Tuning a minibinder against dynein light chain

Dynein light chain is a small eukaryotic protein that binds partners by adding their strands to its beta sheet. The site here includes two of its strands, the loop between them and a neighbouring helix.

The target sequence is MQQDAIDTATAAMEKHNVEKDIAAYIKQDFDRRFGTTWHVIVGRNFGSYVTHETRHFIYFYLGQMAFLIFKSG

The 92-residue starting binder is PEKVEVVELPNGQELTVTVSKATITDENGNEVDVYRVRIQFDDGTSMEVDVGEGPVYIAIYDVVIVIDPEEKKIIIYIPDGDKETEVIIPLQ

Co-folded model of the target and the binder:
């Protein structure tokens, strides 16, 4: 699932110049492919204190951009 | 002091955004001033994000939330048919 997230984020960055659209693209792709509900945070300097299921939490960097993708339910 | 904004979404759900200022210690031991933003939905989904120099972009349910410390605002983009409604919460 992490490789899927990296691939989707890479595609989003290629298609979109605006970070808000990048976050939305990833969320919509994950909801479609893996069921609802996923949430996405994109940014360079953020800390997060999120409540999530342990097996539905994905965190990685592409360049200096951090991506946090998690499922709540 | 905390700032609380309650936003009603088109589906009747309420989104509560709570903003406060905090000082945290980074991994190098430096004190960093952050905006502490808590985002809560009626269904119990919640998150808390510490935002330094930003911006941070959050896609959650049908909304997109932009936390922009440089511009001193939070923008909530809410889909409404073919358009987006914007709710702006000023940061102080």
């Amino acid at each position: 699932m992490q490789q899927d997230a990296i691939d989707t984020a890479t595609a989003a960055m290629e298609k979109h110049n605006v970070e808000k659209d990048i976050a939305a693209y990833i969320k919509q792709d994950f909801d479609r492919r893996f069921g609802t509900t996923w949430h996405v945070i994109v940014g360079r300097n953020f800390g997060s204190y999120v409540t999530h299921e342990t097996r539905h939490f994905i965190y990685f960097y592409l360049g200096q951009m951090a991506f946090l993708i998690f499922k709540s339910g | 002091p905390e700032k609380v904004e309650v936003v009603e979404l088109p589906n009747g759900q309420e989104l509560t955004v709570t903003v406060s200022k905090a000082t945290i210690t980074d991994e190098n031991g430096n004190e960093v001033d952050v905006y502490r933003v808590r985002i809560q939905f009626d269904d119990g989904t919640s998150m808390e994000v510490d935002v330094g120099e930003g911006p941070v972009y959050i896609a959650i349910y049908d909304v997109v939330i932009v936390i922009d410390p440089e511009e001193k605002k939070i923008i909530i983009y809410i889909p409404d048919g073919d358009k987006e409604t914007e709710v702006i919460i000023p940061l102080q």

The binder's fourth strand pairs with target G47 and Y49, and its fifth with target V40 and V42. Every structure and binding effect below comes from computer prediction, not from experiment. Each mutant is built on the best design so far and compared with it.

The E48Q mutant is predicted to keep about the same affinity. Either residue makes a backbone hydrogen bond with target Y49, so the charge seems dispensable. The starting design stays.

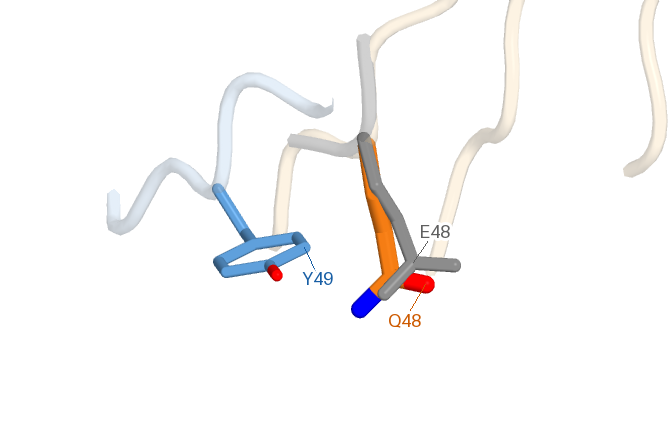
E48Q beside target Y49, with the old side chain gray, the new one orange and the target blue. Here and below, any dashes link polar atoms that lie close in one sampled model; the text follows the consensus of the predictions, so the two can differ.

With V51P+P55E+I60V+E84K in place, the binder is expected to bind about the same, and the set is dropped. Binder V60 rests on target H39 as isoleucine did, while P51 and E55 only graze the target. Binder K84 replaces a salt bridge to target K20 with a like charge, which suggests the bridge is not essential.

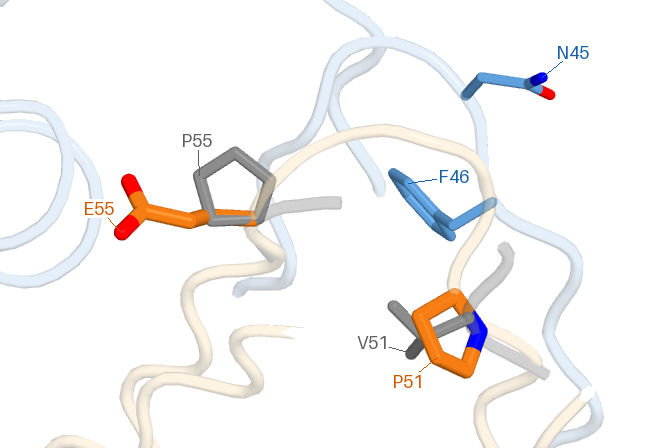
P55E and V51P, with target N45 and F46.

For M47L+A59I+Y61H+V66E, predicted binding deteriorates. Binder L47 keeps methionine's contacts, and E66 stays clear of the target. The larger binder I59 additionally meets target A24, while H61 gains a hydrogen bond to target H39 but leaves target T37. Crowding against the helix is one possible cause. None is kept.

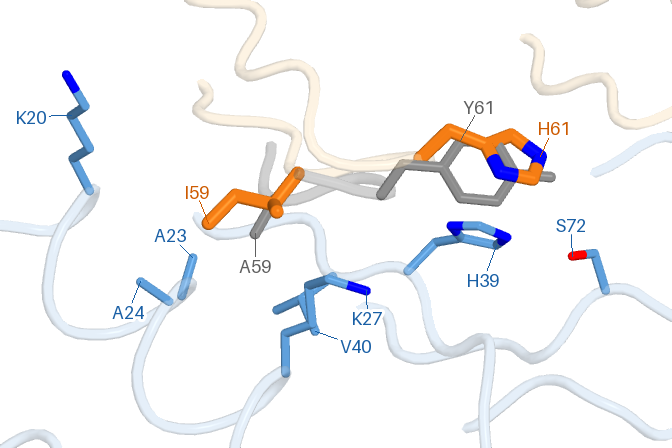
A59I and Y61H, with target A23, A24, K27 and H39.

Once S46Q is made, the modelled interaction is preserved. Both serine and glutamine merely brush target T51, and the change is not adopted.

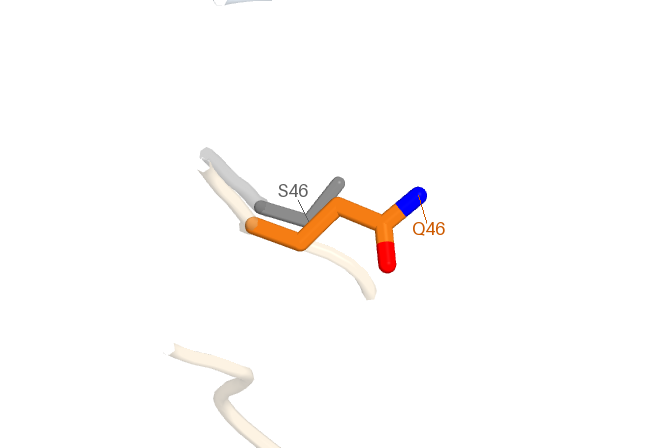
S46Q, with no target residue close enough to draw.

The I60T mutant is predicted to gain affinity. Threonine still lies against target H39, and its hydroxyl can offer the hydrogen bond that now appears there. The other pairing strand also engages further: binder S46 bonds backbone to backbone with target T51, and binder T45 meets target S72. A small polar partner apparently suits this histidine. This becomes the best design so far.

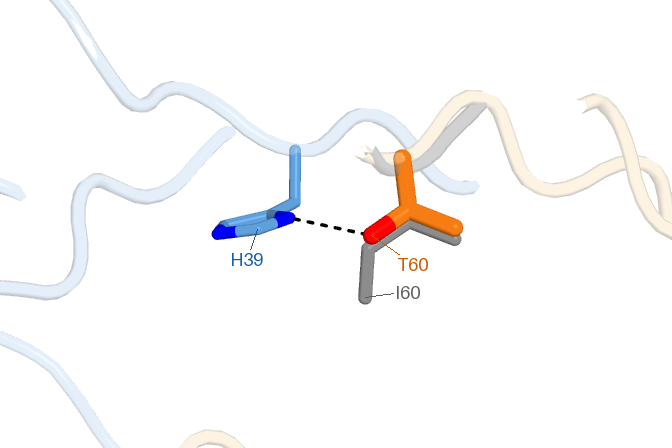
I60T beside target H39.

With S20T+E27D+E48Q+G52P in place, expected binding is about the same. Binder positions 20 and 27 make no lasting contact, and Q48 keeps its pairing. Binder P52 settles against target N45, but binder S46 loses its bonds to target T51, perhaps an even trade. The set is left behind.

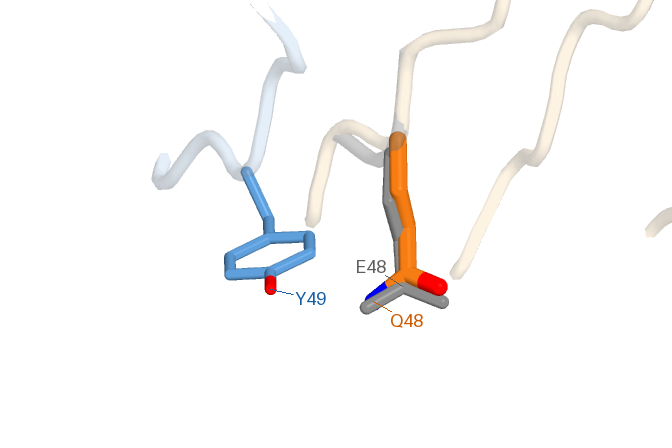
E48Q beside target Y49.

For S46R+E48Q+E53D+G54E, predicted binding improves. Binder R46 keeps the bonds to target T51 and now leans on it too. Binder E54 reaches target R44, where glycine made no lasting contact, and the opposite charges may help. Binder Q48 pairs as before and D53 stays clear. No mutation can be credited alone, and all four carry forward.

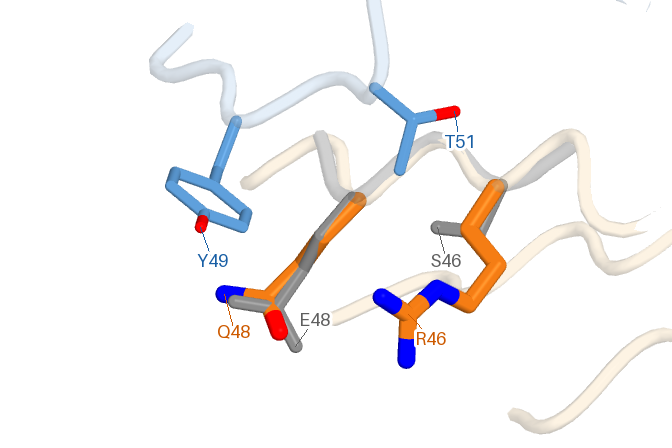
S46R and E48Q, with target Y49 and T51.

Once E54Q+V64T+T85K is made, the modelled interaction is essentially unchanged. Binder Q54 still lies on target R44, so a negative charge seems unnecessary there. Binder T64 touches target K20 as valine did, and K85 is off the interface. These are not retained.

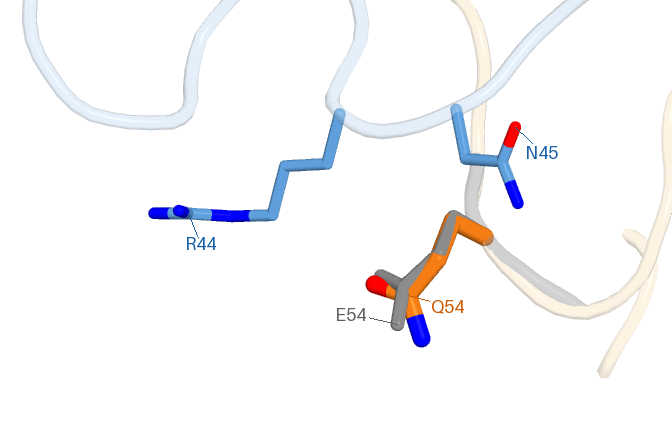
E54Q near target R44 and N45.

The D50E+E54L+Y57W+T60I mutant is predicted to lose affinity. Binder E50 and L54 make less contact with target G47 and R44 respectively, and the W57 ring shifts from target V42 to G43. Binder I60 cannot hydrogen bond to target H39, and the bonds to target T51 and S72 vanish too. Undoing I60T is a likely contributor, and the set is discarded.

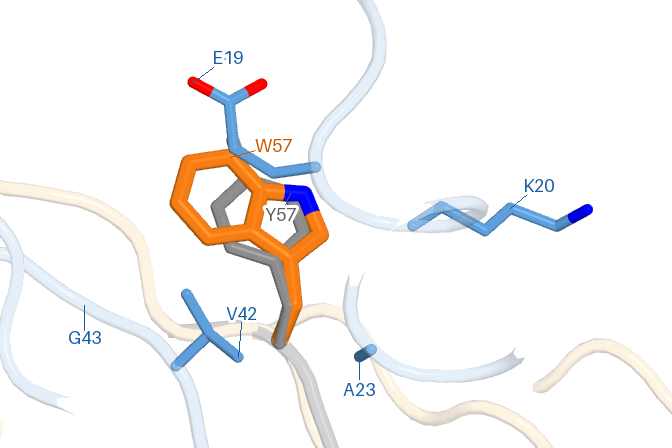
Y57W, with target E19, K20, V42 and G43.

With G44S+M47L+E54H+Y61L in place, the binder is expected to bind worse. Binder S44 gains a hydrogen bond to target H52, L47 trades target V50 for I41, and H54 stays on target R44. Binder L61 loses the tyrosine's seat on target T37 and H39, possibly the costliest change. Nothing carries forward.

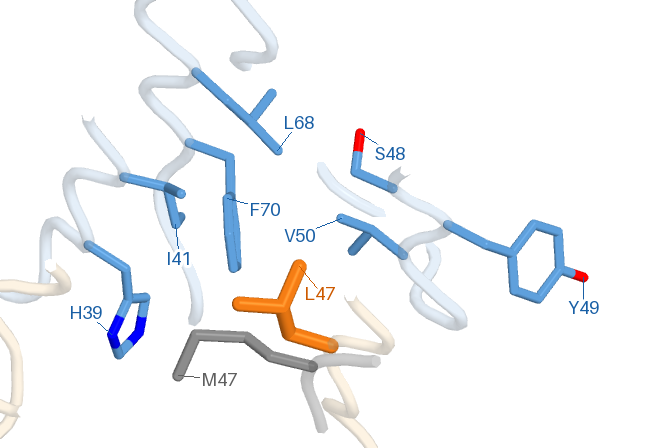
M47L among target I41, V50 and F70.

For E31P+Q40K+T45V, predicted binding holds steady. Binder positions 31 and 40 are off the interface. Binder V45 lacks threonine's hydroxyl and loses the hydrogen bonds to target S72 and G73, so the contacts don't explain the even result. The best design so far stands.

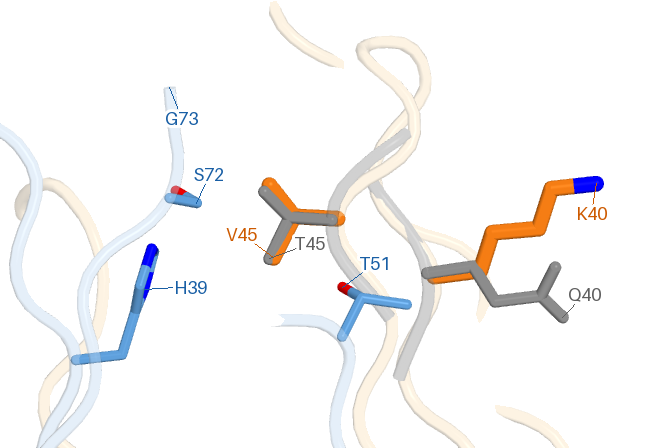
T45V and Q40K, with target H39, S72 and G73.

Once P1G+I39L+M47I is made, the modelled interaction is strengthened. Binder I47 keeps target V50 and F70 and adds H39, while binder V49 moves from target F46 to I41. A branched hydrophobic residue may fit this patch well, though indirect effects from binder G1 and L39, neither in lasting contact, remain possible. All three are kept.

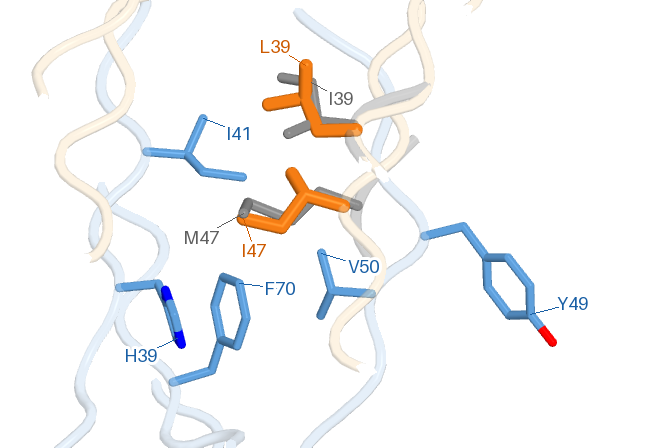
M47I and I39L, with target H39, V50 and F70.

The D43N+T45I+Y77L mutant is predicted to lose affinity and is set aside. Binder N43 drifts from target G73, and I45 cannot make threonine's hydrogen bonds. Binder L77 still touches target K20, but the salt bridge from binder E84 goes. Since similar losses were tolerated earlier, the cause is unclear.

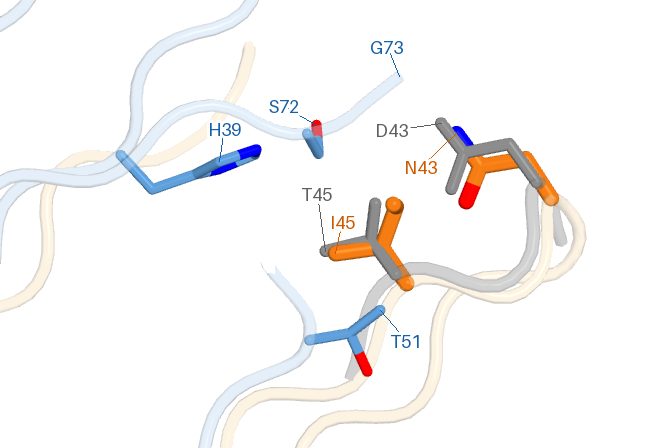
T45I and D43N, with target S72 and G73.

With A59F in place, the binder is expected to bind far worse. The alanine nestles against A23 and K27 of the target helix. Phenylalanine adds target A24 and keeps the backbone bond to target V40, but binder I47 loses target H39. The ring is probably too bulky for this gap, consistent with the earlier mutant containing A59I. Alanine stays.

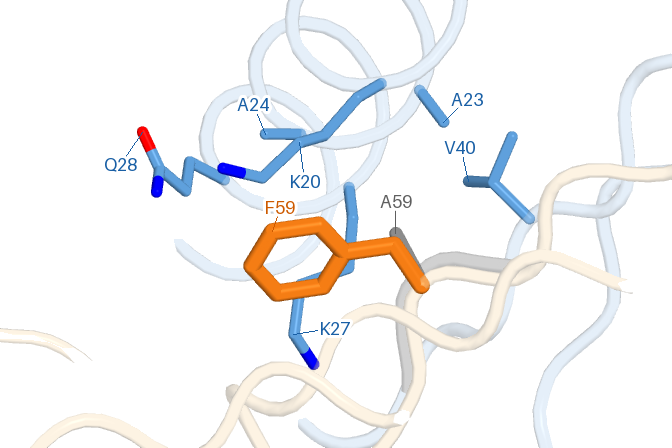
A59F against target A23, A24, K27 and V40.

For Q48H+Y57L+Y61N+V66D, predicted binding deteriorates sharply. Binder H48 adds contact with target Y49, but L57 loses side-chain contact with target V42, and N61 hardly reaches the target. Binder D66 no longer brushes target K20, and T45 loses its hydrogen bonds. Removing both aromatic rings may explain much of the drop. The set is rejected.

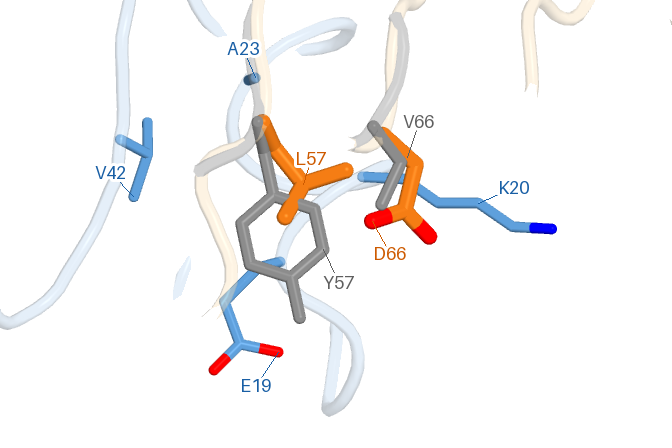
Y57L and V66D, with target E19, K20 and V42.

Once I47M+Y57F+Y61N+Q92E is made, the modelled interaction is weakened. Binder F57 keeps the tyrosine's contacts, and E92 is off the interface. Binder M47 trades target H39 for I41, and N61 again only skims the target, making those two the likelier causes. None is adopted.

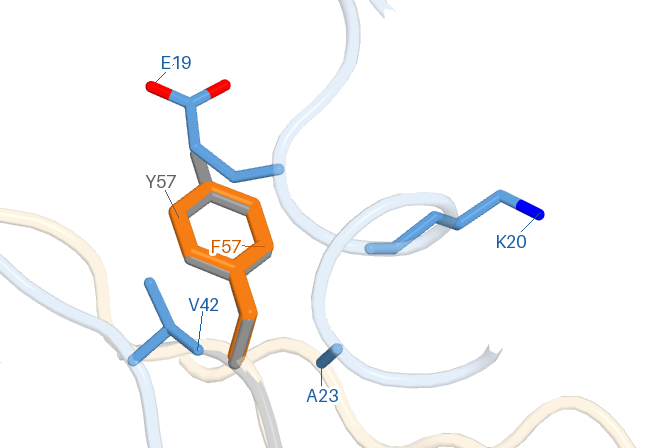
Y57F, with target E19, K20 and V42.

The G44I+V56L+T60Q+V64D mutant is predicted to lose a great deal of affinity. Binder L56 adds target I41, Q60 still hydrogen bonds to target H39, and D64 gains a salt bridge to target K20. However, binder I44 is out of contact, and T45 and R46 each lose part of their grip. Replacing the flexible glycine may distort that strand, though this is not tested alone. The set is dropped.

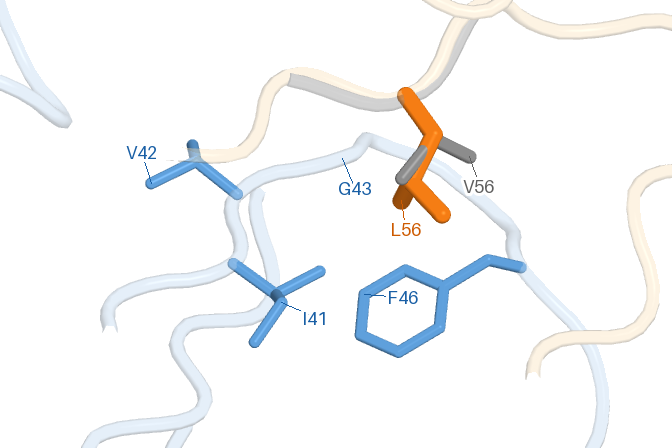
V56L, with target I41 and F46.

The best design overall carries P1G+I39L+S46R+M47I+E48Q+E53D+G54E+I60T. It is predicted to bind far better than the start, with a confidently modelled interface.

Its sequence is GEKVEVVELPNGQELTVTVSKATITDENGNEVDVYRVRLQFDDGTRIQVDVGDEPVYIATYDVVIVIDPEEKKIIIYIPDGDKETEVIIPLQ

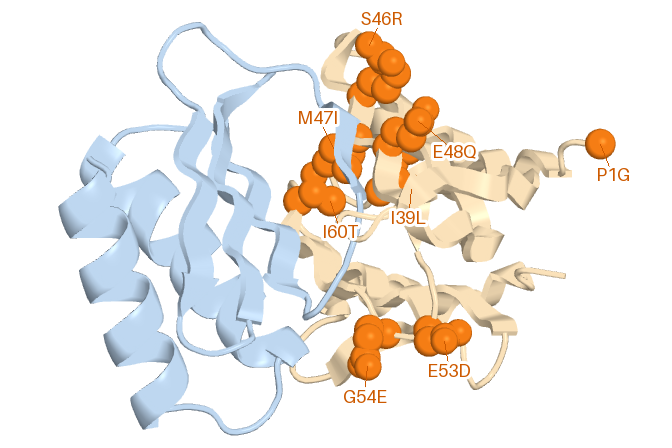
The final complex, with the target pale blue, the binder pale orange and side chains that differ from the start as orange spheres.

For this target, the predictions favor two paired strands, with binder positions 46, 48 and 50 bonding to the backbone of target T51, Y49 and G47, and binder 57 and 59 to target V42 and V40. Hydrophobic binder residues I47, V49, V56 and I58 cover target I41, F46, V50 and F70. The clearest preferences, each from a single mutation, are a small side chain at binder 59 against the helix and threonine at binder 60 beside target H39.

The predictions also favor keeping binder Y57 against target E19, K20 and V42, Y61 on target T37 and H39, and G44, although these were only changed in combination. Charge at binder 48, 54 and 84 looks negotiable. Avoid bulk at binder 59, be wary of losing the ring at 61, and don't assume that an added hydrogen bond or salt bridge will improve predicted binding.